# Reshaping a nanobody against a katanin helix

A valine sat in the middle of a helical patch on katanin p60 ATPase-containing subunit A1-like, offering a small hydrophobic foothold among polar neighbors. The starting nanobody met it with two loops, CDR2 and CDR3.

Target sequence, possibly a single domain: MSANVAEICENTKMGREYALLGNYDTSLVYYQGVIQQIQKLLTSIKDPTRKQKWQQVRQEIATEYEHVKDISSTLASFKADNARSEYRSPLGGFHENEEPTRDPDVWPPPTPVEHR

Starting nanobody: QVQLVESGGGSVQAGGSLRLSCAASGQTSSIQAFGWFRQAPGKEREGVAALLVPVSTTYYADSVKGRFTVSLDNAKNTVYLQMNSLKPEDTALYYCAAGRRLSTKALDPGEYDYWGQGTQVTVSA

Numbering runs sequentially along each chain, not by an antibody scheme. The valine was target V29. CDR2 covered it and reached toward target Q36, while CDR3 lay against target L28 and V29.

Every structure and outcome here was predicted by computation, not measured. In each round, a script mutated the parent sequence, meaning the best nanobody so far.

## Round 1: L102->Y

L102 in CDR3 rested against target V29. With tyrosine there, predicted affinity was lower, and the mutation was dropped. The model found no reliable binding arrangement, perhaps because the aromatic ring needed too much room.

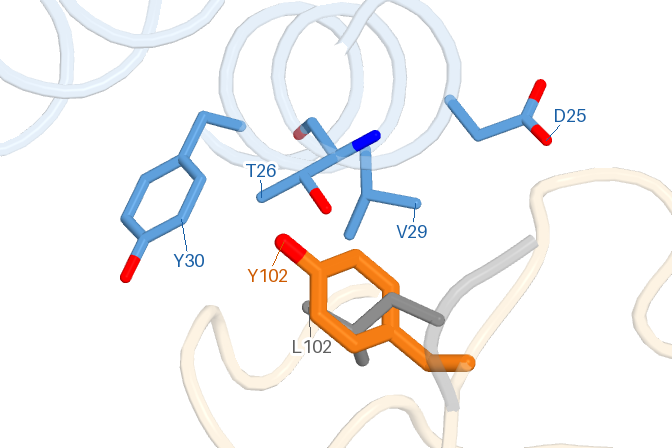
L102->Y overlaid on the parent pose, with the old side chain gray, the new one orange, and target D25, T26, V29 and Y30 blue. Throughout, dashed lines are the polar contacts of just the one model drawn; the text follows the consensus of the predictions, so the two can differ.

## Round 2: T58->M, L102->A, T104->P, D108->L

Binder T58 hydrogen-bonded to target Q36 through both backbone and side chain. L102 touched target V29, T104 touched target L28, and D108 had no steady partner.

The combination was computed to be favorable and became the parent sequence. M58 kept the backbone bond, A102 still reached V29, and P104 spread across target D25, L28 and V29, although binder Y59 lost its hydrogen bond to target Q32. Proline may have stiffened the loop in a useful shape, but no mutation could be credited alone.

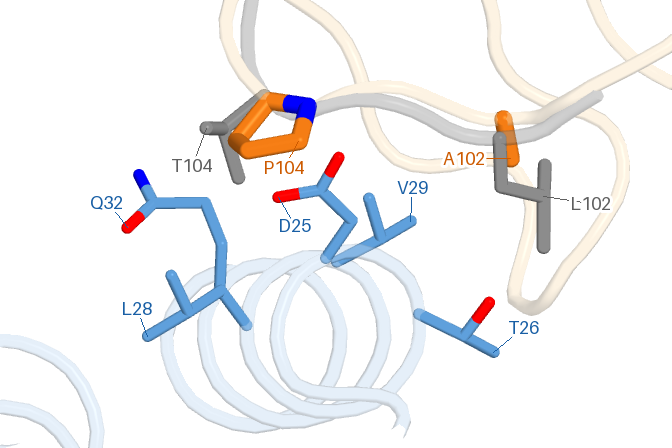
T104->P and L102->A beside target D25, T26, L28, V29 and Q32.

## Round 3: T57->V, M58->T, P104->T

Binder T57 hydrogen-bonded to the backbone of target V29 and G33, M58 held target Q36, and P104 covered target D25, L28 and V29.

By the model, this variant was far less likely to bind. T58 preserved the backbone bond, but V57 merely touched target Q32, and T104 missed D25. Valine resembles threonine without the hydroxyl, so the lost bonds at 57 were a plausible cause.

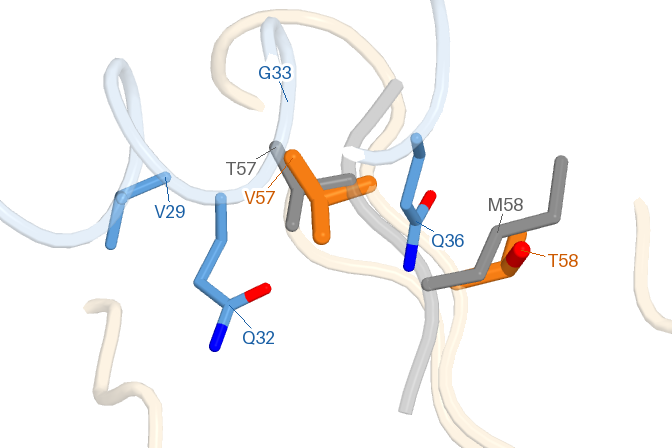
T57->V and M58->T near target V29, Q32, G33 and Q36.

## Round 4: T57->H, A102->M, P104->M

In the unchanged parent sequence, T57 bonded to the target backbone, while A102 and P104 shared target V29. Predicted affinity fell sharply with the replacements. The nanobody could not be placed with confidence, suggesting that the larger side chains crowded the helix.

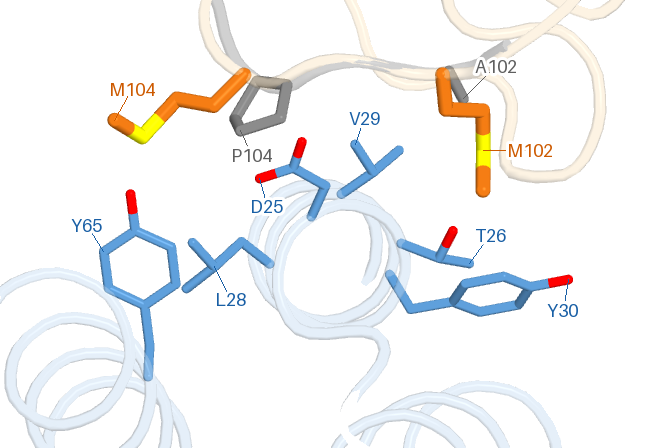
P104->M and A102->M overlaid on the parent pose near target D25, L28, V29 and Y65.

## Round 5: L52->M

L52 in CDR2 leaned on target V29. Methionine raised predicted affinity and was carried forward. M52 touched the same valine, and binder Y59 regained its hydrogen bond to target Q32. The flexible, unbranched side chain may have let the loop settle more comfortably.

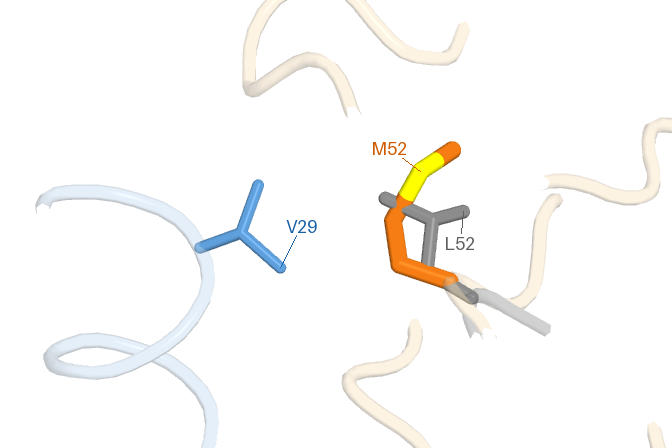
L52->M next to target V29.

## Round 6: Y59->E, S103->N, P104->L

Binder Y59 lay against target Q32 and bonded to it. S103 grazed target D25 and V29, which P104 covered along with target L28.

The set was computed to be strongly unfavorable. N103 contacted D25, and L104 reached target L28, V29, Q32 and Y65, but E59 only brushed Q32. The new contacts apparently could not repay the loss of tyrosine's bond or proline's rigidity.

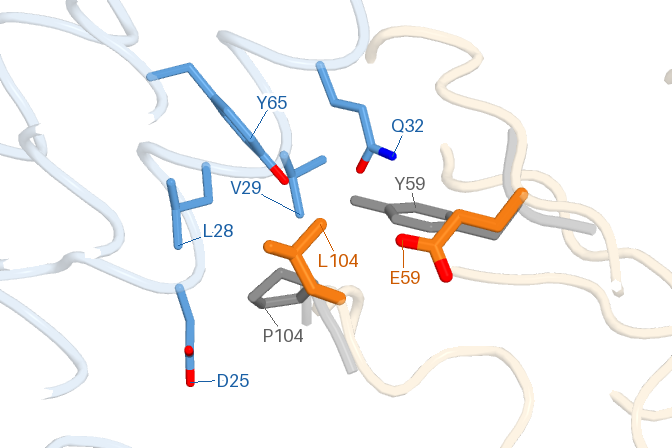
P104->L and Y59->E with target D25, L28, V29, Q32 and Y65.

## Round 7: V55->L, T57->L, S103->I, P104->A

Binder V55 nestled among target N11, Y30, G33 and Q37, and T57 bonded to the helix backbone. S103 skimmed target D25 and V29, where P104 sat more firmly.

Predicted affinity was much lower. L55 retained only N11 and Y30, L57 lacked threonine's bonds, and binder M58 let go of target Q36. I103 hardly met V29, while A104 touched target L28 and made a backbone bond to target Q32. The bulkier leucines may have displaced CDR2.

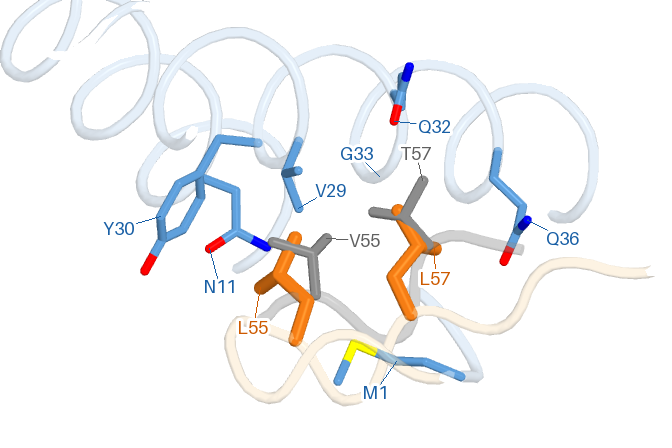
V55->L and T57->L among target N11, Y30, Q32, G33 and Q36.

## Round 8: V55->I, A102->V, P104->A

Binder V55 contacted the patch around target Y30, A102 met target V29, and P104 spanned target D25, L28 and V29. These modest substitutions made binding far less likely, by the model. No dependable pose emerged, leaving added bulk and a looser CDR3 as possible explanations.

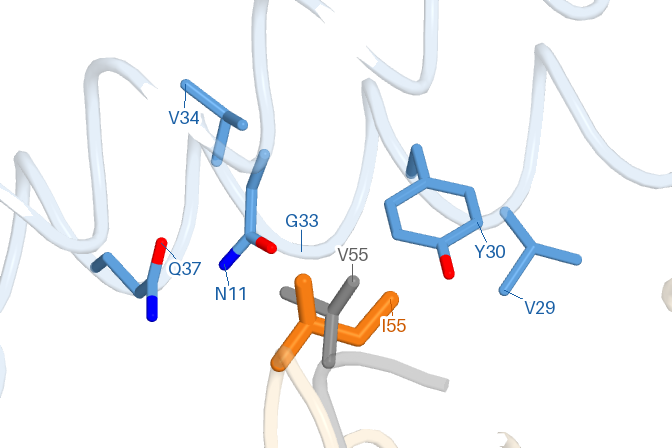
V55->I near target N11, Y30, G33 and Q37.

## Round 9: T57->P, A102->F, S103->A, P104->L

Binder T57 gripped the target backbone, while A102, P104 and, faintly, S103 touched target V29. The computed effect was very unfavorable, with no convincing complex. Proline could not supply threonine's hydroxyl, and phenylalanine may have posed the size problem suspected for tyrosine in round 1.

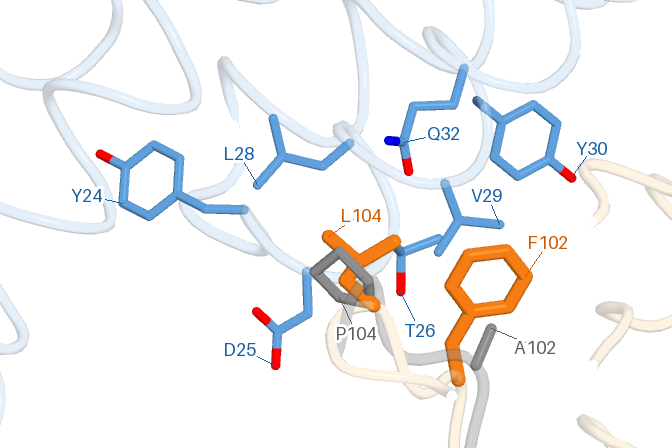
P104->L and A102->F overlaid on the parent pose beside target D25, T26, L28 and V29.

## Round 10: V55->P, M58->I, R101->F, P104->L

Binder V55 adjoined target Y30, and M58 bonded to target Q36. R101 formed a salt bridge with target D25, which P104 also touched.

A steep drop in predicted affinity followed, and the model could not settle on a pose. Removing the positive charge opposite D25 may have hurt, as may moving proline from one loop to the other.

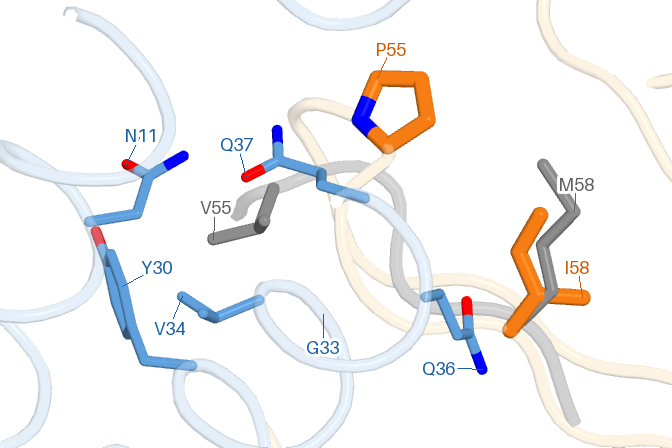
V55->P and M58->I overlaid on the parent pose near target N11, Y30, Q36 and Q37.

## Round 11: Q32->K, L108->E, E111->L

The nanobody's own Q32, in CDR1, had no steady contact with the target. Neither did L108 or E111 in CDR3.

The variant was more likely to bind, by the model, and became the parent sequence. The new residues also lacked steady partners. Elsewhere, binder S103 settled against target D25, while P54 lost target Y30 and V55 lost target G33. These contacts did not explain the gain.

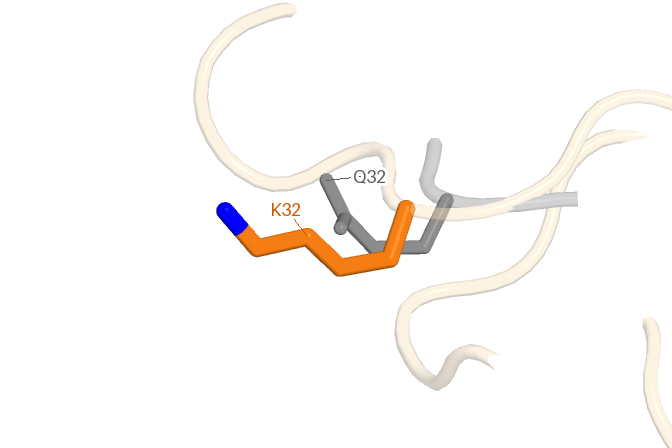
Binder Q32->K, with no target residue close enough to draw.

## Round 12: M52->L, A102->L, P104->T

Binder M52 and A102 both touched target V29, and P104 lay on target D25 and L28. Restoring the starting residues lowered predicted affinity, so the parent sequence stayed.

L52 kept V29, L102 added target T26, and T104 touched target L28, V29 and Q32. However, neither 103 nor 104 now rested on D25, hinting that the loop's placement mattered more than its reach.

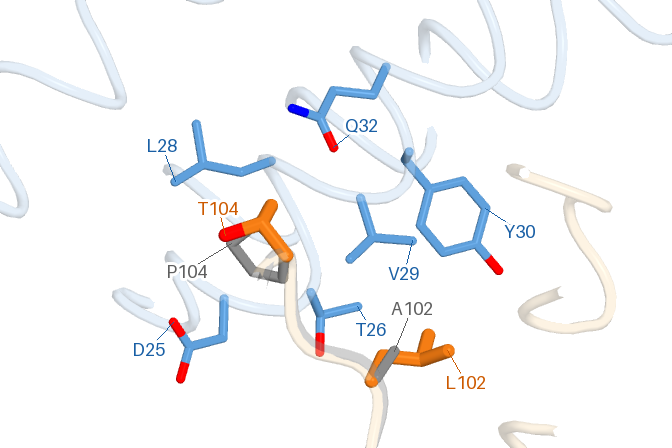
P104->T and A102->L with target D25, T26, L28, V29 and Q32.

## Round 13: T57->W, M58->R, Y59->H, S103->Q

Binder T57, M58 and Y59 hydrogen-bonded along the target helix from V29 to Q36, and S103 touched target D25. Replacing them was computed to be highly unfavorable. No trustworthy pose remained. Tryptophan was probably hard to fit where threonine had approached the backbone so closely.

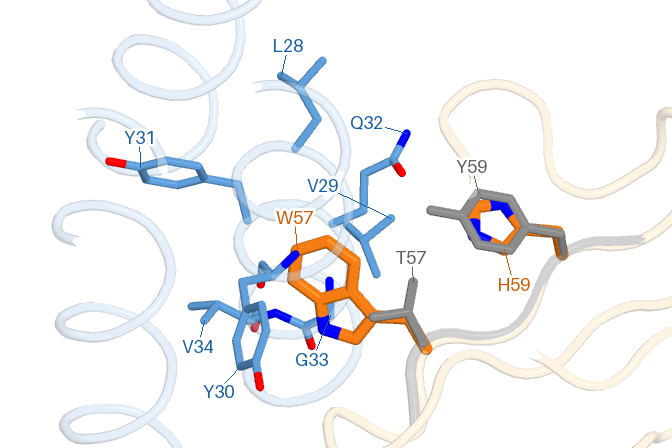
T57->W and Y59->H overlaid on the parent pose along target V29, Q32 and G33.

## Round 14: V55->I, M58->T, P104->S

Binder V55 touched target N11 and Y30, and its backbone bonded to target Q37. M58 held target Q36, and P104 covered target D25 and L28.

Predicted affinity came out far lower. I55 gained target G33 but lost the Q37 bond, and T58 added a side-chain bond to Q36. S104 only skimmed the surface, and binder S103 slipped off D25. A looser CDR3 may have outweighed the additions.

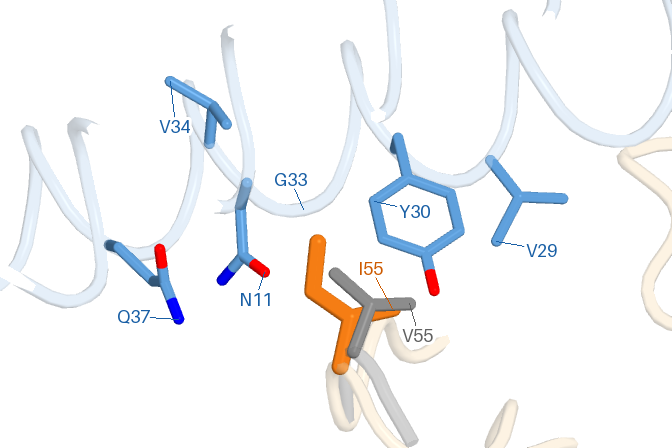
V55->I beside target N11, Y30, G33 and Q37.

## Round 15: V55->R, Y59->A, S103->L

Binder V55 sat against target N11 and Y30, Y59 bonded to target Q32, and S103 met target D25. The model judged this variant much less likely to bind and gave it no reliable placement. Arginine may have been too long for valine's niche, while alanine removed tyrosine's ring and hydroxyl.

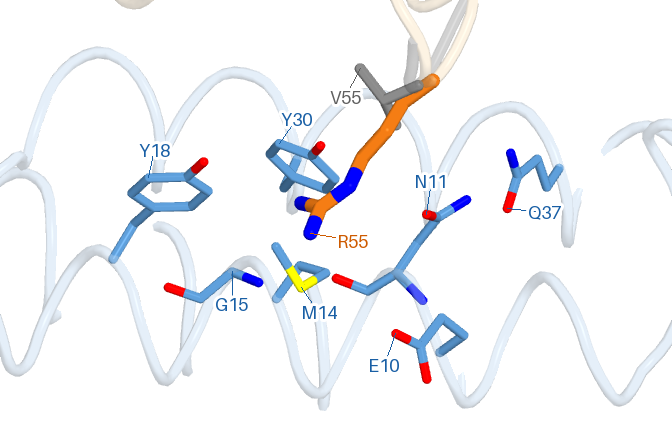
V55->R overlaid on the parent pose near target N11, M14, Y30 and Q37.

## What this target wants from a binder

The best design came from round 11, with a confidently modelled interface and far higher predicted affinity than the start. It carried Q32->K, L52->M, T58->M, L102->A, T104->P, D108->E and E111->L.

Final nanobody: QVQLVESGGGSVQAGGSLRLSCAASGQTSSIKAFGWFRQAPGKEREGVAALMVPVSTMYYADSVKGRFTVSLDNAKNTVYLQMNSLKPEDTALYYCAAGRRASPKALEPGLYDYWGQGTQVTVSA

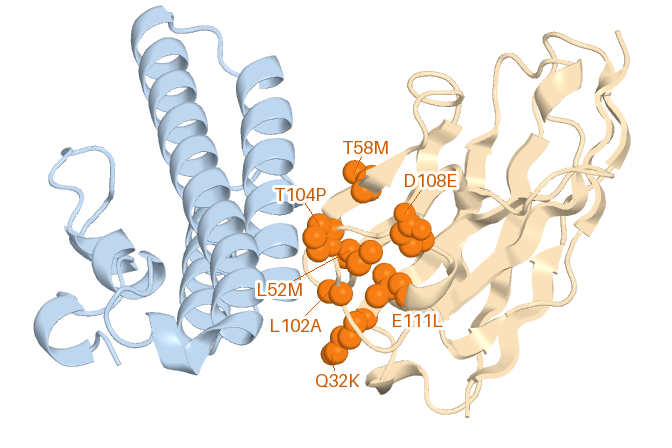
The final complex, with the target pale blue, the binder pale orange and side chains changed from the start as orange spheres.

The predictions favored a close hydrophobic fit around target V29, with flexible methionine at binder position 52 and small alanine at 102. Binder S103 and P104 suited target D25, with the proline also covering target L28. Only the gain from L52->M was isolated, so the other preferences remained inferences.

In CDR2, the favored pattern was compact V55 against target N11 and Y30, the T57 hydroxyl bonded to the backbone of target V29 and G33, and Y59 on target Q32. The backbones of binder 55 and 58 held target Q37 and Q36, respectively.

The predictions argued against bulk at 55, 57 or 102, and against giving up T57, Y59 or P104. They favored compact side chains that let the loops approach the helix and keep their hydrogen bonds.